# Editing a helical minibinder against a PTS EIIA domain

The starting design was a 65-residue minibinder with three helices, modelled against a PTS EIIA type-2 domain-containing protein from Elusimicrobiota.

Target sequence: MSTNEQSKISLGSLITPARVLLAEDYPSKKELISALVQVVCRDYKQLDPADVAAQVLKREEGISTTLDTGLSIPHARLEELTDFAAAVAVLRKPLRETSGNELPIRVMFLFLSPAKPAFFQKHLQILSALAEKFKPEFIEELASLSNAEEVALRLAR

Starting binder: QEEEEEFEEDEKEFYRLLLKAFKAIKKGEDFEELDELYDKIIMKMLKDEKMIKVLNKFLEEQEEN

Predicted structure:
């Protein structure tokens, strides 16, 4: 009976320790997005980090992806990608924008998607896994971890 | 008996958004049209936990068909 359940996406398959940023705090949402974009783009020489960050910011300014749990999921679709790429930041102090009506951010999970429509189902499965996993108690657990390897391992469980 | 009567109205709306997006994909419609649908679907999923259950049911039905 249980063998027919839909496969769930493992977030650990998206996040290596090199894709984790642990920080006490961060100055702004824009700077955090740019930092995570640079972390991802290290592996993609054909991507311009400034251009990618601008694309992510444009979408985020249109509709904020920050949830009342403290999870933020900025994203963009890129024609240069053939598979998903992601990076995650865990902040010990919530990031609070001084302007605008933004919710505070504890975790930012940035991901970049291939542009082809065939990837839409996997995009939704990633979002489902994020929403199911990033409850307030999980976010507190992540914030208590000491290094990127611990974070990556916890995302894999 | 109608599927709409078995779900709350907001759940029916979300299911209809999913149907619209997957139909557009099957028709090979423009990437820009999918952007707006993607944003709506993503925001509803992330803002309301019950939509995750609706999504999972929808995806199971797509795999069976």

The binder's first helix rested near target F120. Its second ran from target R77 and R59, where it formed salt bridges, to the hydrophobic I63 and L67. Its third lay along the target helix bearing L124 and E132.

All structures and effects on binding here were computed, with outcomes reflecting a model's assessment of the interface rather than measurements. Each variant was built on and compared with the working design, the best one so far.

## F22Y

F22Y was predicted to weaken binding. In the first helix, binder F22 had nestled against target F120, Q121 and L124, whereas tyrosine made no lasting contact. Its added hydroxyl may have been hard to accommodate on this largely nonpolar patch. F22 stayed.

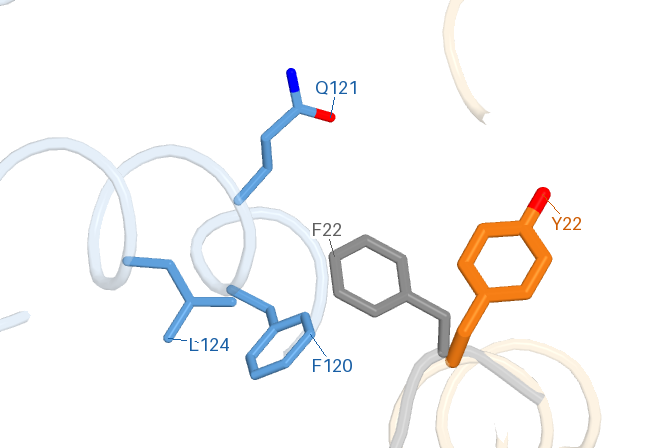
F22Y beside target F120, Q121 and L124, with the old side chain gray, the new one orange and target residues blue. Each close-up shows one of several predicted models, with close polar atoms joined by dashes; the description keeps to bonds found in a majority of the models.

## Y38E/K47L/I52S/E63S

Together, Y38E/K47L/I52S/E63S weakened predicted binding and were discarded. Binder E38 formed salt bridges with target R59 and R77 and a hydrogen bond to H123, but gave up tyrosine's contact with F120. Binder S52 kept target E132 and lost A131, while positions 47 and 63 remained marginal. Lost hydrophobic packing may have outweighed the new charge pairs, though no single edit can be blamed.

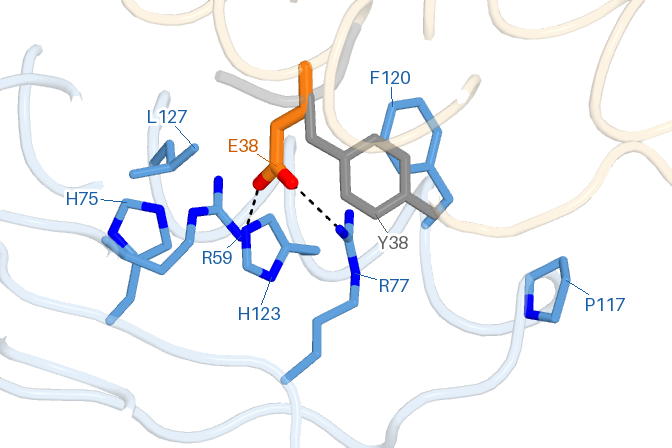
Y38E among target R59, R77, F120 and H123.

## N56S

N56S left predicted binding about the same. The third-helix asparagine had hydrogen-bonded to target E132, and the shorter serine found no regular partner. That bond apparently contributed little, but the working design kept N56.

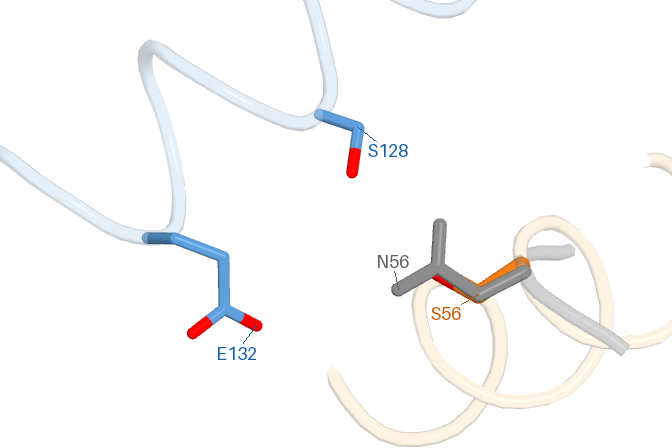
N56S near target S128 and E132.

## E63L

E63L also made no appreciable difference to predicted binding and was set aside. Near the binder's C-terminus, glutamate and leucine alike only grazed target Q121, probably too lightly for their chemistry to matter.

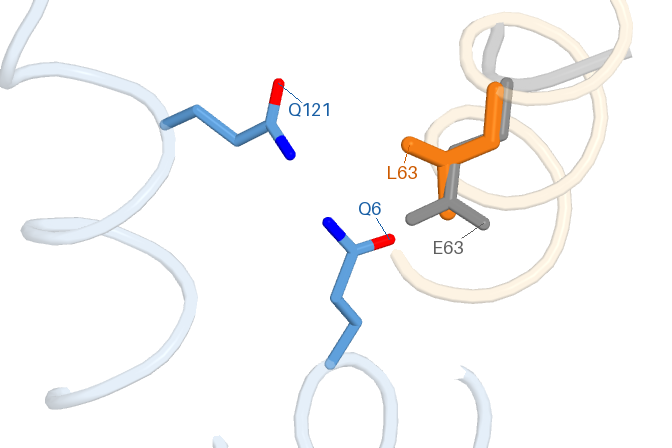
E63L near target Q6 and Q121.

## L55F

L55F was predicted to strengthen binding. In the third helix, leucine had touched target L124, and phenylalanine extended that contact to Q125. Binder I52 traded target E132 for S128, while binder M45 and L46 lost target L127 and L67, respectively. The broader ring plausibly covered the target helix well enough to offset those losses. F55 joined the working design.

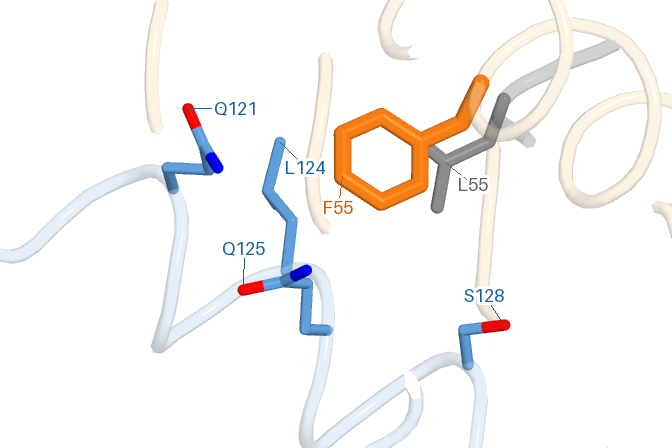
L55F against target Q121, L124, Q125 and S128.

## K47R

Predicted binding fell with K47R, so lysine stayed. In the working design, this second-helix lysine hydrogen-bonded to the backbone of target S64 and T66. Arginine merely brushed target I63, and binder I42, L46 and I52 each lost a contact. Despite its matching charge, arginine's wide, flat tip may have fitted this loop less well.

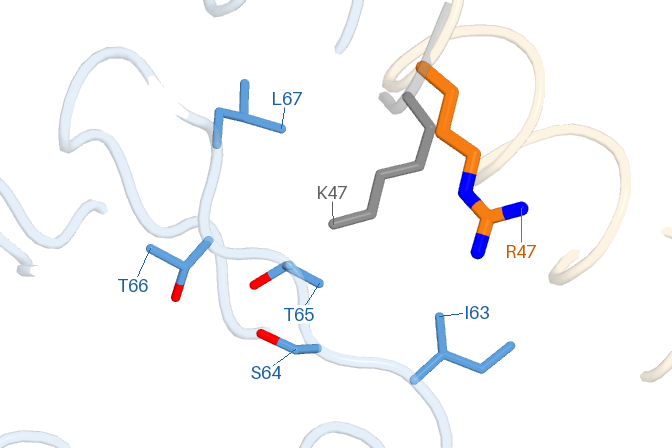
K47R beside the target loop from I63 to L67.

## A21I

A21I had little effect on predicted binding and was not kept. The larger first-helix side chain turned a glancing contact with target F120 into a firmer one, but extra packing there evidently added little.

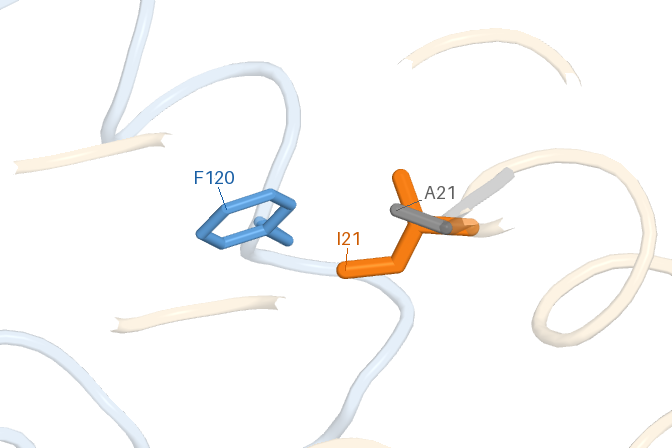
A21I next to target F120.

## I42K

I42K was predicted to weaken binding and was dropped. From the second helix, isoleucine had leaned on target F120, H123 and L127. Lysine kept the latter two and hydrogen-bonded to target H75, but brought its positive charge close to target R59. Binder D39 also lost its salt bridge to target R77. Repulsion in this basic region is a likely explanation.

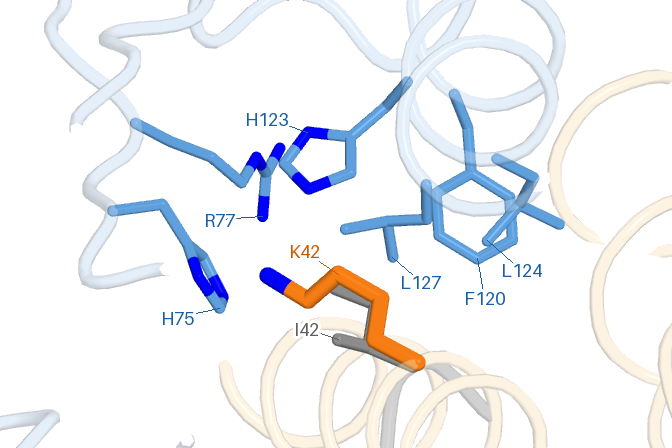
I42K among target H75, R77, F120, H123 and L127.

## L46I

L46I improved predicted binding and was carried forward. Both side chains touched target T65, I73 and L127, so this position's own contacts do not explain the gain. Elsewhere, binder M43 picked up target T65, M45 regained L127, and I52 reached A131. Isoleucine's different branching may have let the helices settle more closely.

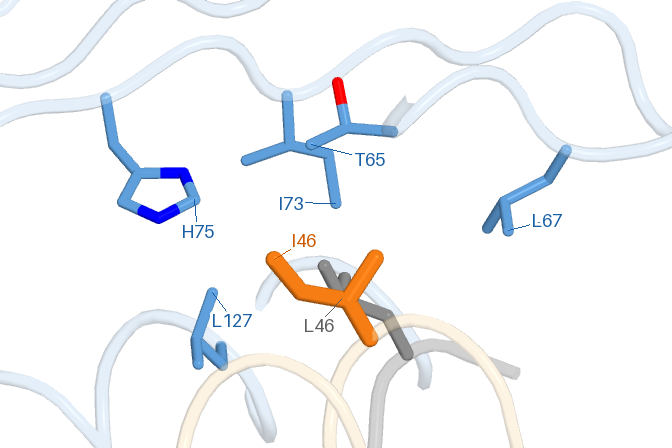
L46I facing target T65, I73 and L127.

## D35Y/I52V/F55M/L59I

D35Y/I52V/F55M/L59I lowered predicted binding and was not adopted. Binder Y35 replaced a salt bridge to target R77 with packing against R77, F120 and H123, plus a hydrogen bond to H123. The binder shifted, and its Y38 lost target R77 and F120. The three third-helix replacements changed partners along the target helix, with M55 losing target Q125. Crowding between the tyrosines is conceivable, but these edits were not separated.

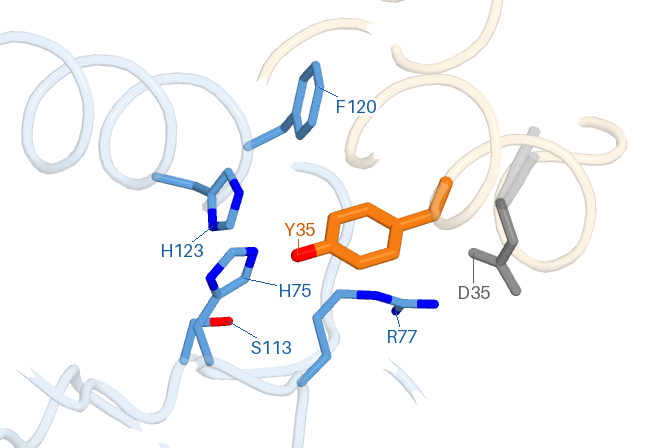
D35Y near target H75, R77, F120 and H123.

## I42D

With I42D, predicted binding was essentially unchanged. Aspartate formed a salt bridge with target R59 and hydrogen bonds to H75 and H123, while surrendering isoleucine's contacts with F120 and L127. Binder K47 also lost its bond to the backbone of target S64. Polar gains seem to have roughly balanced the losses, and the working design retained I42.

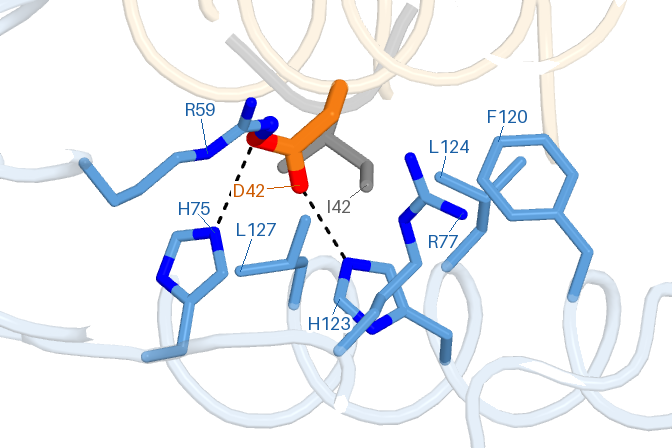
I42D among target R59, H75, F120, H123 and L127.

## A21L/D35S/Y38H/I42D

A21L/D35S/Y38H/I42D was predicted to strengthen binding and became the working design. Binder D42 again paired with target R59, H75 and H123, this time also touching L127. Binder H38 hydrogen-bonded to target R77 and the F120 backbone, and lay against F120, H123 and L124. Binder S35 held target R77 through a hydrogen bond in place of a salt bridge, while L21 only skimmed the surface.

Binder F31 gained target A115, K116 and F120, although F22 lost F120 and L124. Since I42D alone had been neutral, the gain seems to need at least one of the other edits, perhaps because smaller polar side chains fitted together around the target's arginines and histidines.

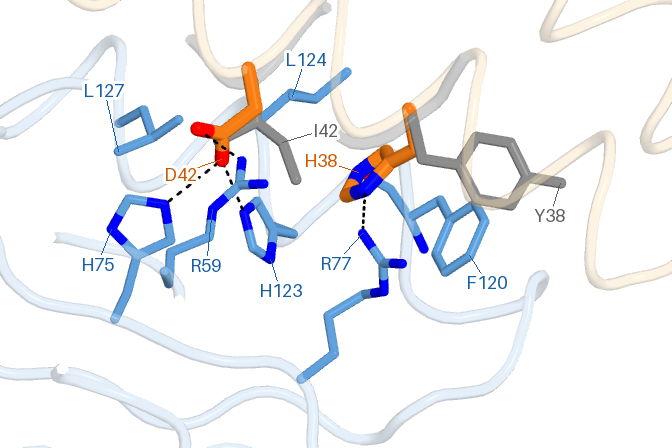
I42D and Y38H facing target R59, H75, R77, F120 and H123.

## D30S

D30S scarcely moved predicted binding and was left out. Neither side chain at this binder loop position stayed in contact with the target, which probably explains the indifference.

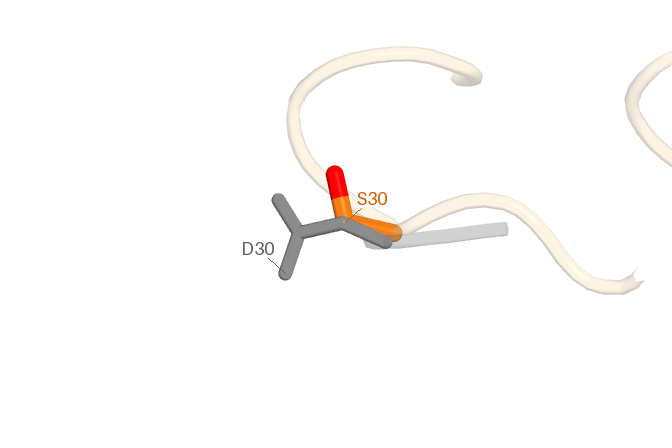
D30S, with no target residue close enough to be drawn.

## S35T/I41L/D42R/I46L

S35T/I41L/D42R/I46L was predicted to weaken binding and was discarded. Binder R42 replaced the salt bridge with a positive charge near target R59 and R77, and T35 lost the hydrogen bond to R77. Binder L41 still touched target L124, and L46 added I63 to its contact with T65. Repulsion would fit the I42K result, but this variant also reversed the earlier L46I gain, so the cause was not isolated.

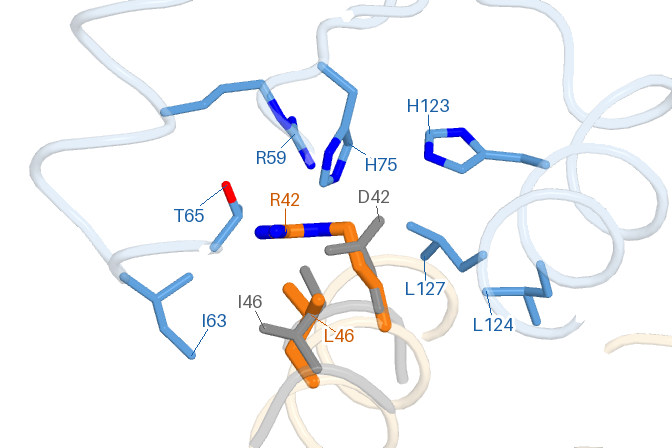
D42R and I46L near target R59, I63, T65, H75 and L127.

## F22W/L34F/I46M/K47R

Predicted binding also declined with F22W/L34F/I46M/K47R, which was not kept. Binder W22 still met target Q121, F34 added F120, M46 added L127, and R47 pressed closer to I63. Meanwhile, binder I25, F31 and L59 lost target F120, K116 and Q121, respectively. The bulkier side chains may have displaced their neighbours, and K47R had already been unfavorable alone in an earlier design.

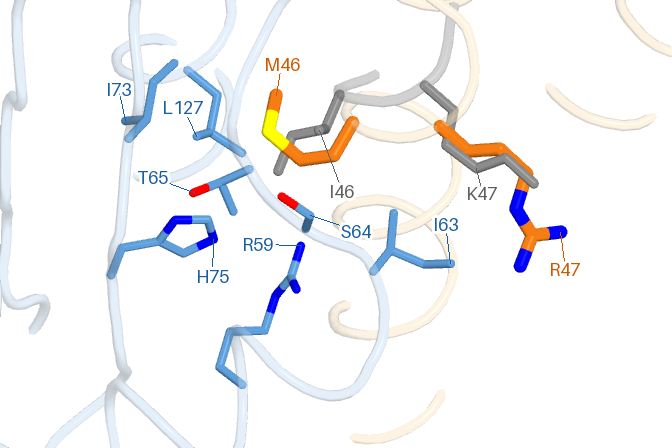
I46M and K47R near target I63, T65, I73 and L127.

## F31Y/I41S/I52V/E60K

F31Y/I41S/I52V/E60K came out about level in predicted binding, leaving the working design unchanged. Binder Y31 added hydrogen bonds to target R77 and the A115 backbone but lost K116. Binder S41 and V52 kept their predecessors' partners, and K60 only brushed target N4. Individual gains and losses could have cancelled.

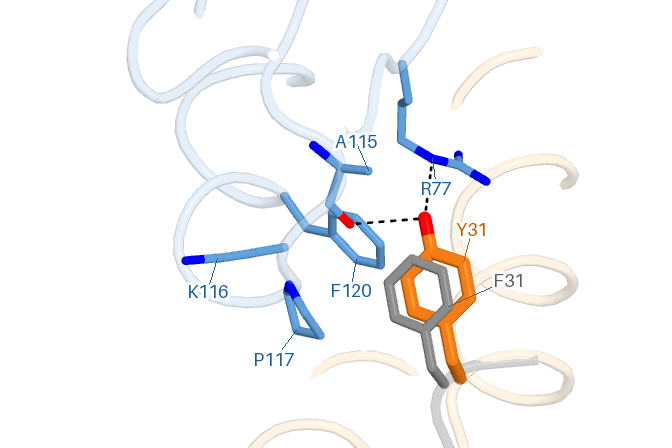
F31Y beside target R77, A115, K116, P117 and F120.

## What this target wants from a binder

The best design carried A21L/D35S/Y38H/I42D/L46I/L55F. Its predicted binding was far better than the starting design's, and its interface was modelled with confidence.

Final binder: QEEEEEFEEDEKEFYRLLLKLFKAIKKGEDFEELSELHDKIDMKMIKDEKMIKVFNKFLEEQEEN

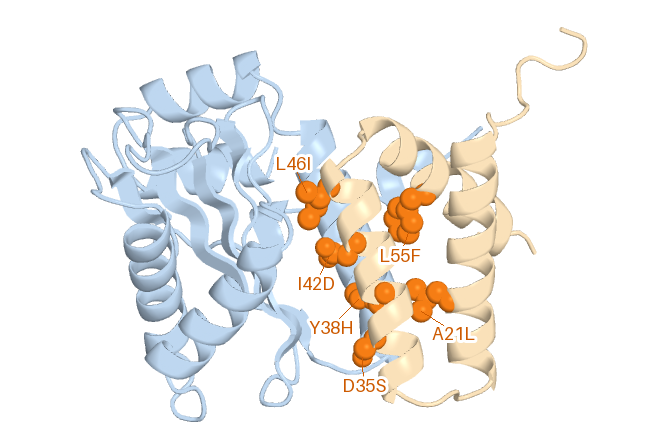
The final complex, with the target pale blue, the binder pale orange and side chains that differ from the start as orange spheres.

The predictions favor a polar center with hydrophobic packing on either side. At the center, binder S35, H38, D39 and D42 supplied hydrogen bonds and negative charge to target R59, H75, R77 and H123. That arrangement was favored as a set, and aspartate at 42 alone was not enough.

On one side, binder I25, F31 and L34 covered the patch around target P117 and F120. On the other, isoleucine was preferred to leucine at binder position 46, by target T65. Along the target helix from Q121 to S128, the predictions favor phenylalanine at binder position 55, flanked by hydrophobic residues at 52 and 59.

They argue against positive charge at binder position 42 and, in the designs tried, tyrosine at 22 and arginine at 47. The single edits at 21, 30, 56 and 63 mattered little, and extra contacts or salt bridges did not by themselves guarantee stronger predicted binding.